Designing a Minibinder Against a DUF2384 Domain Protein

The target is a DUF2384 domain-containing protein from the Trueperaceae, and the chain shown may be only one domain of it.

Target sequence: MTTWSCYVDHMDAFHPPAPRPHGVLHDLGLDPAPSELIAAVKAGIETRVFVDLARRLGVSEAHLAEVAGIAPSTLTRRKRSGTLVPAESEHVLRLAALFERATQVFEDEGDAADWLRTPNLALGDVAPLAMADTELGAREVDDLLGRIEHGVYS

Its site combines a loop, running from Thr118 to Ala122, with helical surfaces bearing Phe106, Asp111, Trp115, Leu144, Arg147, Ile148 and Gly151. The binder is a helical protein of 71 residues that meets this site mainly through its first two helices.

Starting binder: MSGKLSLEEFEAILRRMYASPDEKVKRVAEILQAMQPKLMREKITREEFRQELERQFEQFGLSGFEKYYDQ

Predicted starting complex, target first:
Amino acid sequence: MTTWSCYVDHMDAFHPPAPRPHGVLHDLGLDPAPSELIAAVKAGIETRVFVDLARRLGVSEAHLAEVAGIAPSTLTRRKRSGTLVPAESEHVLRLAALFERATQVFEDEGDAADWLRTPNLALGDVAPLAMADTELGAREVDDLLGRIEHGVYS
Amino acid sequence: MSGKLSLEEFEAILRRMYASPDEKVKRVAEILQAMQPKLMREKITREEFRQELERQFEQFGLSGFEKYYDQ
């Protein structure tokens, strides 16, 4: 009996990846499952998610709106309605996902936020967050995070 | 304050490393720059940073870290 129980217990080590620790998306009140994120984008995420993201990153809402491509008058309307439109939701989720990725690499949300806000010489003295106002810039930031992550493992 | 690595000194070292044509030196600079918040918060000394720079060079198979660590 005990021998079989040991094998069964160890079989779970092959299974799909263990539940990841609490991430930025979860802390913002979002289900991180891809199908749920897609549905949330199509329905429009709550404007509160944008507000909370700015607070956690330590940047003004005006600054985050600029990076997310949300005009000041539009943000005012979204705060009143309580919901972002799908395009805005996708941009905000891109920034939140990048923050989560950085948090995974640095293993500290504060350090990740600081890094994202700080002009980086590898990016030509541009802050990673500012680079992420386009899909191409976000990819450059993700590639840099990957190089940092692999160097830390070496 | 005596013996502590200043932000200005840290950034100067990084700028010299990023000016290197060697891609491995640039990779080390990226890693060190990512460590900046922890290094400044912990008030790392110049000697402790020198040891970390040497360690990073060794991990990448590099020598000659001294030319970037200007006295």
């Amino acid at each position: 009996m005990t021998t079989w129980s040991c094998y069964v217990d160890h079989m779970d080590a092959f299974h799909p990846p263990a539940p990841r620790p609490h991430g930025v998306l979860h802390d913002l009140g979002l289900d991180p499952a891809p199908s749920e994120l897609i549905a949330a984008v199509k329905a429009g995420i709550e404007t509160r998610v944008f507000v909370d993201l700015a607070r956690r990153l330590g940047v003004s809402e005006a600054h985050l709106a600029e990076v997310a491509g949300i005009a000041p008058s539009t943000l005012t309307r979204r705060k009143r309605s309580g919901t972002l439109v799908p395009a805005e939701s996708e941009h905000v989720l891109r920034l939140a996902a990048l923050f989560e990725r950085a948090t995974q690499v640095f293993e500290d949300e504060g350090d990740a936020a600081d890094w994202l806000r700080t002009p980086n010489l590898a990016l030509g003295d541009v802050a990673p967050l500012a680079m992420a106002d386009t899909e191409l810039g976000a990819r450059e930031v993700d590639d840099l995070l990957g190089r940092i992550e692999h160097g830390v493992y070496s | 304050m005596s013996g502590k690595l200043s932000l200005e000194e840290f950034e100067a070292i990084l700028r010299r490393m990023y000016a290197s044509p060697d891609e491995k030196v640039k990779r080390v600079a990226e890693i060190l720059q990512a460590m900046q918040p922890k290094l400044m918060r912990e008030k790392i000394t110049r000697e402790e940073f020198r040891q970390e720079l040497e360690r990073q060079f060794e991990q990448f198979g590099l020598s000659g870290f001294e030319k970037y660590y200007d006295q």

All structures and outcomes described here come from computation, not experiment. Each trial alters the reference, the best design so far, which is initially the starting binder. Substitutions are always in the binder, and residues numbered above 100 always belong to the target.

Trial 1 changes Arg15 to Glu, Glu30 to Lys, Lys38 to Ser and Arg41 to Val. Arg15, Glu30 and Arg41 form salt bridges with Asp125, Arg147 and Asp111 respectively, while Lys38 grazes Asp111. Scored against the target, the variant shows a large loss in predicted affinity. No reliable bound structure emerges. Removing these charge pairs, and turning some into repulsions, is a likely cause.

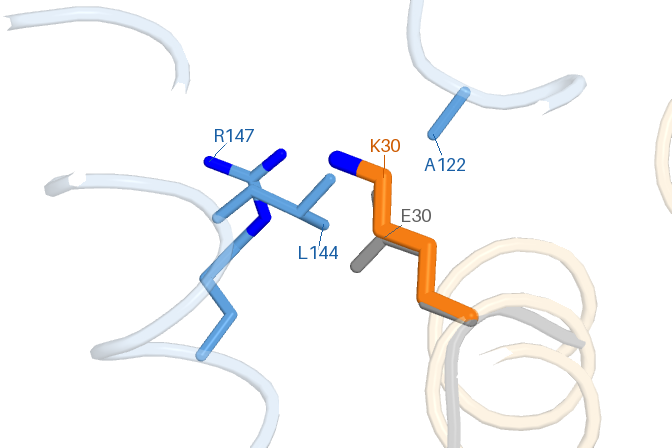
Glu30 to Lys beside Ala122, Leu144 and Arg147, with the old side chain gray, the new one orange and target residues blue. In every panel, a dashed line is a polar contact in that particular model; the text follows the consensus of the predictions, so the two can differ.

Trial 2 changes Gln33 to Thr and Lys38 to Tyr. Gln33, on helix 2, rests against Asn120 and Leu121 and hydrogen-bonds to the Leu121 backbone; Lys38 is peripheral. The pair makes for a worse predicted binder. The binder shifts, Thr33 bonds to Asn120 instead, and Tyr38 meets the target's Trp4. Threonine may be too short to reach the backbone that glutamine holds.

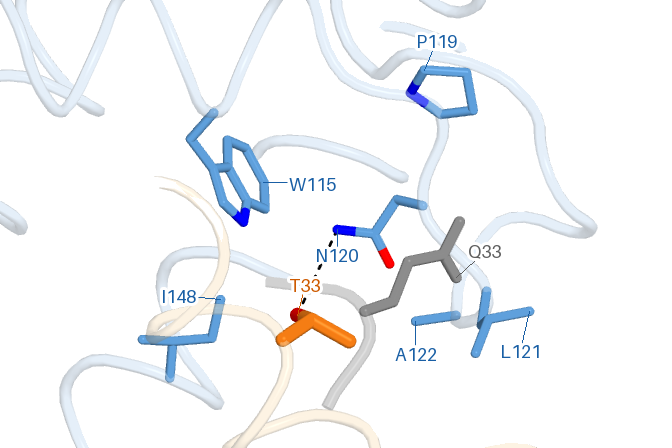
Gln33 to Thr with Trp115, Ile148 and the loop from Pro119 to Ala122.

Trial 3 changes Tyr18 to Val, Glu30 to Phe, Gln33 to Tyr and Gln59 to Tyr. Tyr18 lies against Leu121 and Ala122, Glu30 pairs with Arg147, Gln33 holds the loop, and Gln59 brushes Ser154. The modelled bond with the target is far weaker than in the reference. The model cannot place this binder confidently, perhaps because bulky rings replace well-fitted polar groups.

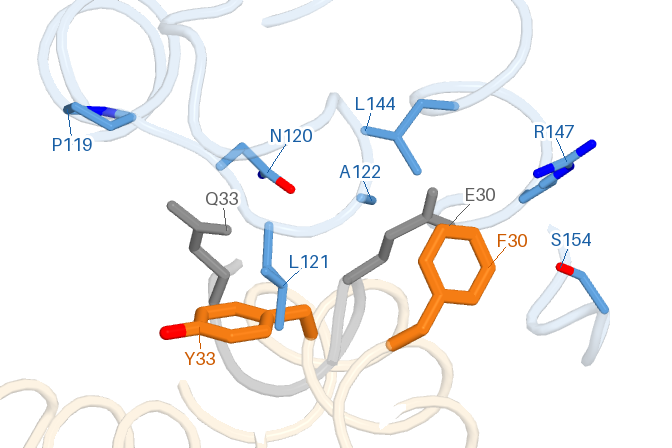
Glu30 to Phe and Gln33 to Tyr near Asn120, Leu121, Ala122 and Arg147.

Trial 4 changes Arg27 to Glu, Gln33 to Glu, Arg46 to Glu and Tyr69 to Phe. Arg27 presses against the like-charged Arg147 and Gln33 binds the loop; the others make no lasting contact. The variant shows essentially no change in predicted affinity. Glu27 leaves the interface, while Glu33 bonds to the backbone of Leu121 and Ala122. Glutamate has glutamine's reach and can apparently do similar work. The reference stays.

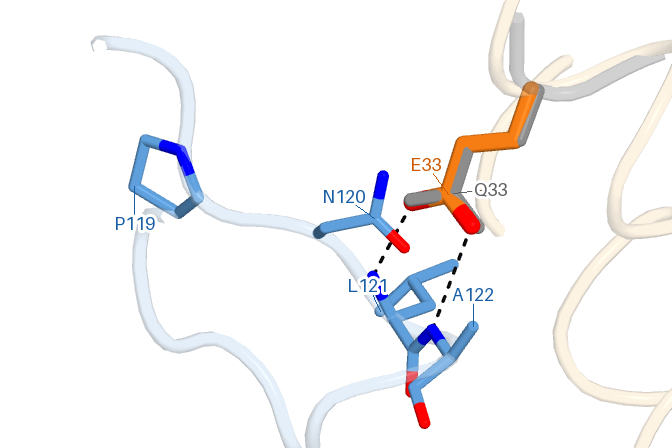
Gln33 to Glu against the loop from Pro119 to Ala122.

Trial 5 changes Arg15 to Thr and Glu30 to Arg. Besides their salt bridges, Arg15 touches Leu121, and Glu30 touches Ala122 and Leu144. The result is a much worse predicted binder. No dependable complex is found. Arg30 would confront Arg147 with its own charge, although the loss of Arg15 may also matter.

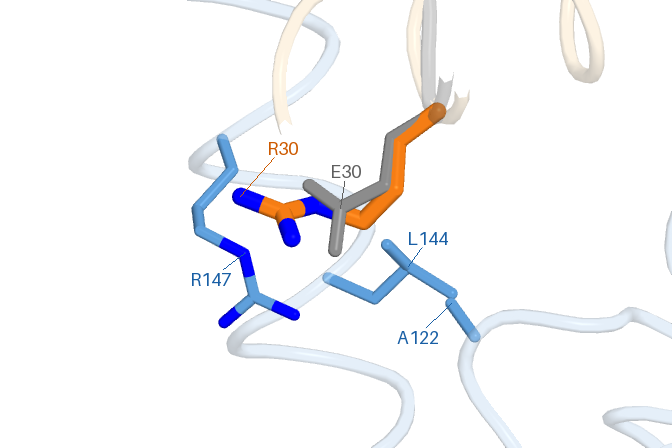
Glu30 to Arg beside Ala122, Leu144 and Arg147.

Trial 6 changes Arg15 to Trp, Tyr18 to His, Ile31 to Arg and Ala34 to Ser. The first two touch Leu121, Ile31 covers Gly151, and Ala34 nestles against Phe106 and Ile148. The computed bond is far weaker than in the reference. The binding position becomes uncertain. Polar groups probably suit the hydrophobic patch poorly, but no single substitution can be blamed.

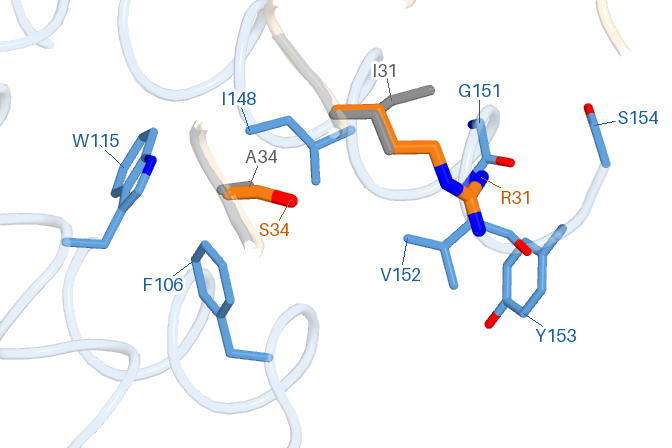
Ala34 to Ser and Ile31 to Arg near Phe106, Trp115, Ile148 and Gly151.

Trial 7 changes Met17 to Leu and Tyr18 to His, both on helix 1. Met17 stays clear of the target, while Tyr18 leans on Leu121 and Ala122. The variant shows a gain in predicted affinity and becomes the reference. His18 touches Leu121 and hydrogen-bonds to its backbone, and as the binder shifts, Gln33 adds a bond to the Pro119 backbone. These bonds plausibly explain the gain, though Leu17, still out of contact, could help indirectly.

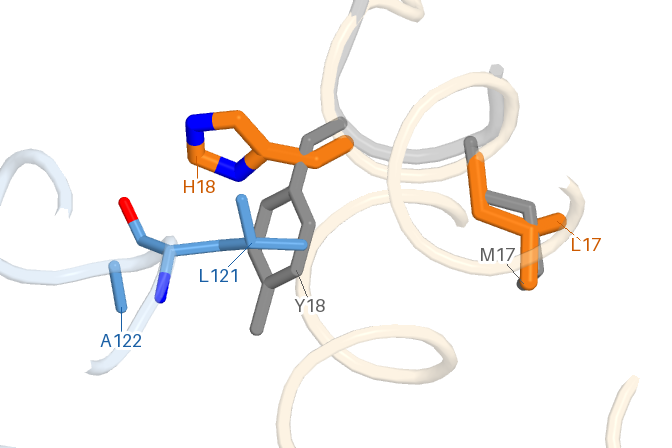
Tyr18 to His and Met17 to Leu, with Leu121 and Ala122.

Trial 8 changes Arg15 to Ile, His18 to Leu, Leu39 to Val and Glu52 to Asp. Arg15 and His18 engage Leu121, while Leu39 and Glu52 now touch the target's Trp4. The set makes for a much worse predicted binder. It yields no trustworthy structure. Ile15 cannot pair with Asp125, nor can the Leu18 side chain hydrogen-bond, and either loss may contribute.

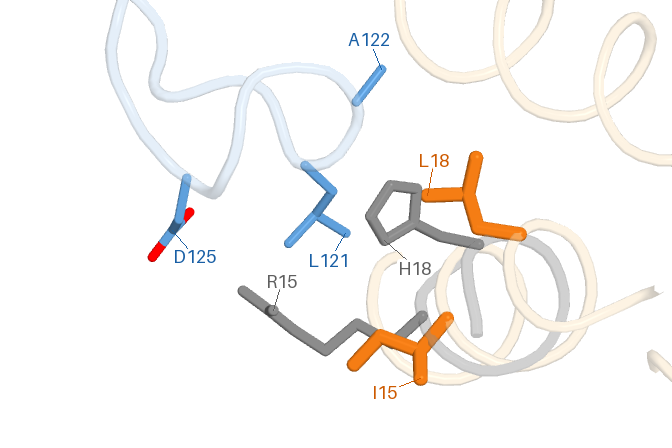
His18 to Leu and Arg15 to Ile near Leu121, Ala122 and Asp125.

Trial 9 changes Arg27 to Glu and Glu30 to Asp. Both original residues contact Arg147, Glu30 through its salt bridge. The modelled bond is far weaker than in the reference. No convincing complex forms. Since Glu27 was tolerated in trial 4, suspicion falls on Asp30, which keeps the charge but is one carbon shorter. Reach seems to matter as well as charge.

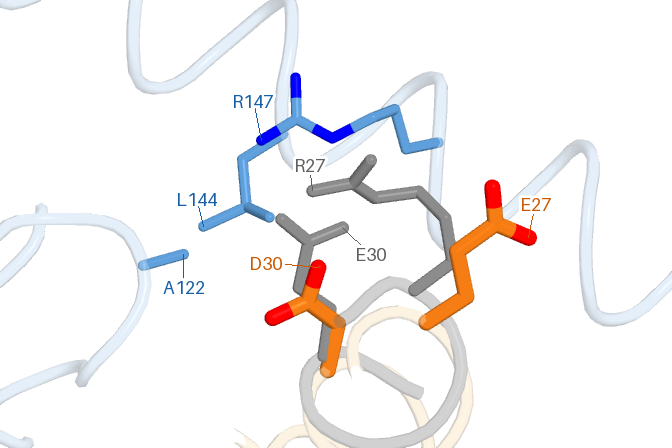
Glu30 to Asp and Arg27 to Glu near Ala122, Leu144 and Arg147.

Trial 10 changes Gln33 to His and Glu52 to Leu. Gln33 bonds to the backbone of Pro119 and Leu121, and Glu52 touches the target's Trp4. The variant shows a large loss in predicted affinity. Its placement is unresolved. A rigid ring may be unable to copy glutamine's bonding geometry, though Leu52 could share the blame.

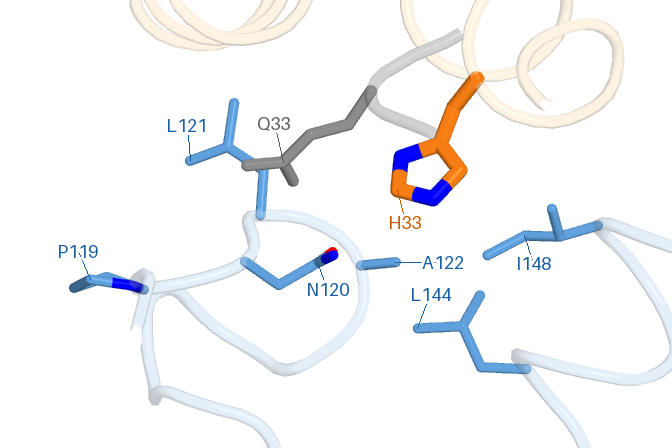
Gln33 to His with the loop from Pro119 to Ala122, Leu144 and Ile148.

Trial 11 changes Arg15 to Phe, His18 to Arg, Ile31 to Leu and Glu52 to Phe. The original residues contact Leu121 from helix 1, Gly151 from helix 2 and the target's Trp4 from helix 3. Together the substitutions make for a much worse predicted binder. Without a credible structure, and with so much of the interface altered, the cause remains open.

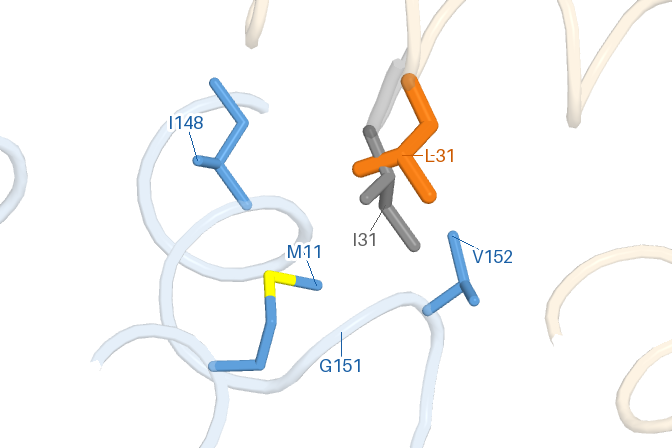
Ile31 to Leu near Ile148, Gly151 and Val152.

Trial 12 changes Glu11 to Tyr, Leu39 to Phe, Arg55 to Lys and Phe60 to Arg. Only Leu39 has a steady contact, with the target's Trp4. The computed bond is stronger than in the reference, which this variant replaces. Arg60 hydrogen-bonds to the Gly151 backbone and Tyr11 skims Thr118, while Phe39 and Lys55 stand clear. The binder shifts, bringing Leu14 onto Leu121 and Pro37 onto Asp111. The broader interface probably helps, but the credit cannot be divided.

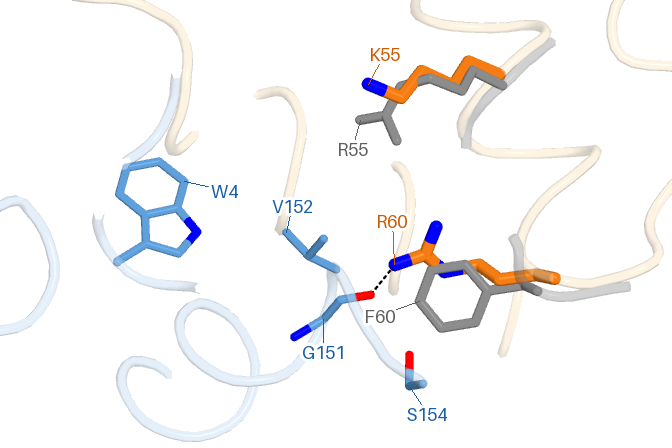
Arg55 to Lys and Phe60 to Arg near the target's Trp4, Gly151, Val152 and Ser154.

Trial 13 changes Tyr11 to Arg and Arg41 to Lys. Tyr11 only grazes Thr118, and Arg41 pairs with Asp111. The variant shows a loss in predicted affinity. Lys41 keeps the salt bridge and Arg11 forms one with Asp125, but the binder moves and Leu14 leaves Leu121. An exposed charge pair may be poor compensation for hydrophobic packing.

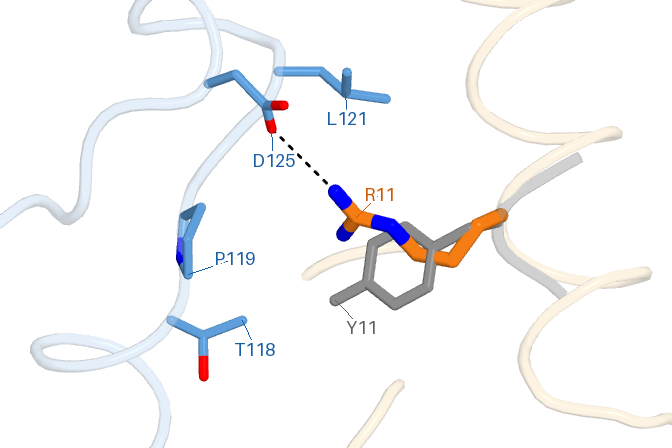
Tyr11 to Arg near Thr118, Pro119, Leu121 and Asp125.

Trial 14 changes Ile31 to Leu, Ala34 to Gly, Pro37 to Ile and Arg41 to Lys. Ile31 and Ala34 cover Phe106, Ile148 and Gly151 between them, while Pro37 and Arg41 meet Asp111. The outcome is a much worse predicted binder. Although Ile37 reaches Asp114 and Trp115 and the salt bridge survives, Leu31 loses Ile148 and Gly34 hardly touches the surface. Looser hydrophobic packing is a likely cause, and glycine also tends to destabilize helices.

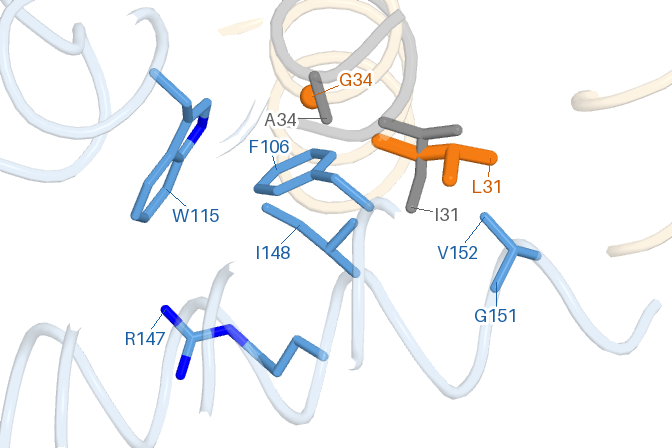
Ile31 to Leu and Ala34 to Gly near Phe106, Trp115, Ile148 and Gly151.

Trial 15 changes Phe49 to Leu and Tyr69 to Phe, on helices 3 and 4 and out of contact with the target. The modelled bond is about as strong as in the reference, which is retained. Neither new residue reaches the target, consistent with so little change.

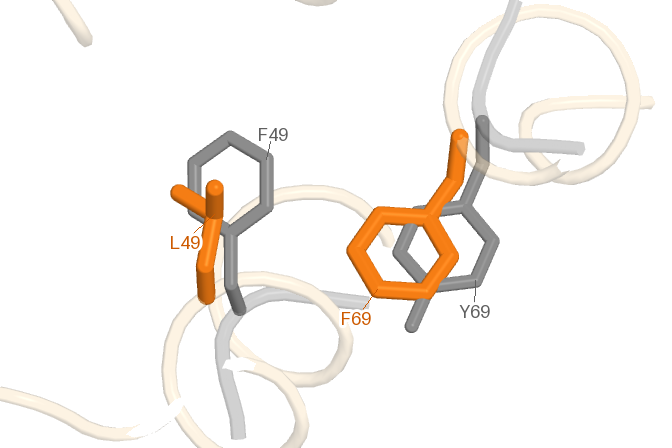
Phe49 to Leu and Tyr69 to Phe, with no target residue close enough to draw.

Trial 16 changes His18 to Tyr and Ser63 to Pro. His18 bonds to the Leu121 backbone, while Ser63 sits in a loop off the interface. The variant shows a loss in predicted affinity. Tyr18 touches Leu121 and Ala122 without the hydrogen bond. The binder shifts, with Tyr11 meeting Leu121 but Arg15 leaving it and Pro37 leaving Asp111. Read with trial 7, this suggests that histidine suits the position better, though neither trial changes it alone.

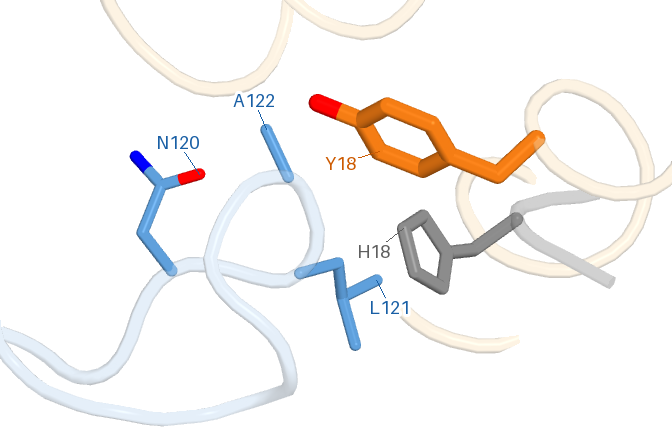
His18 to Tyr beside Asn120, Leu121 and Ala122.

Trial 17 changes His18 to Val and Gln33 to Val, both at positions that bond to the backbone of the target's loop. The pair makes for a much worse predicted binder. No bound arrangement is well supported, probably because short, nonpolar valines can supply none of those hydrogen bonds.

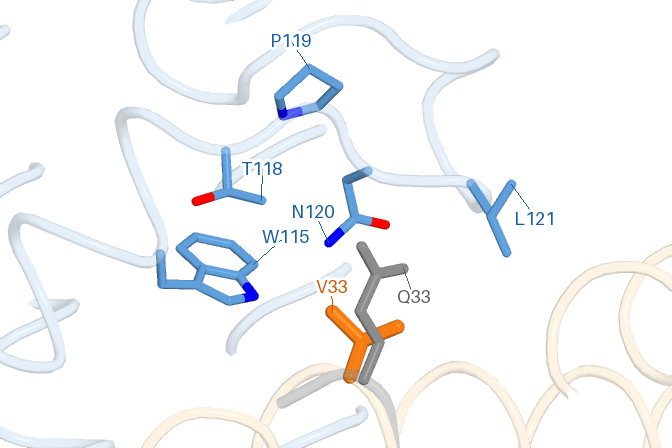
Gln33 to Val near Trp115 and the loop from Thr118 to Leu121.

The best design overall is that of trial 12, which also carries the substitutions of trial 7. It has a confidently modelled interface and is predicted to bind far better than the starting binder.

Final binder: MSGKLSLEEFYAILRRLHASPDEKVKRVAEILQAMQPKFMREKITREEFRQELEKQFEQRGLSGFEKYYDQ

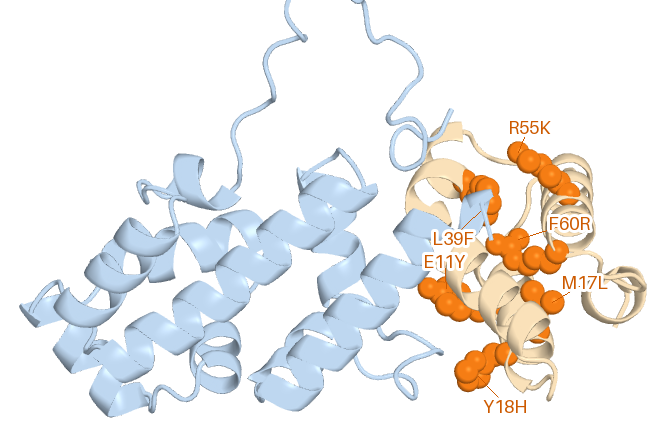
The final complex, with the target pale blue, the binder pale orange and side chains that differ from the start as orange spheres.

The predictions favor a binder that holds the backbone of the target's loop with polar side chains: histidine at position 18, and glutamine or perhaps glutamate at 33. They favor Leu14 and Arg15 against Leu121, a full-length glutamate at 30 facing Arg147, and a positive residue at 41 facing Asp111. The hydrophobic patch appears to want isoleucine at 31 and a small alanine at 34, with Arg60 bonding to the Gly151 backbone nearby.

They disfavor variants that shorten position 30 or remove its negative charge, put short or ring-bearing residues at 33, replace Arg15, or disturb the packing at 31 and 34. Because every trial combines substitutions, these preferences are inferences from recurring patterns.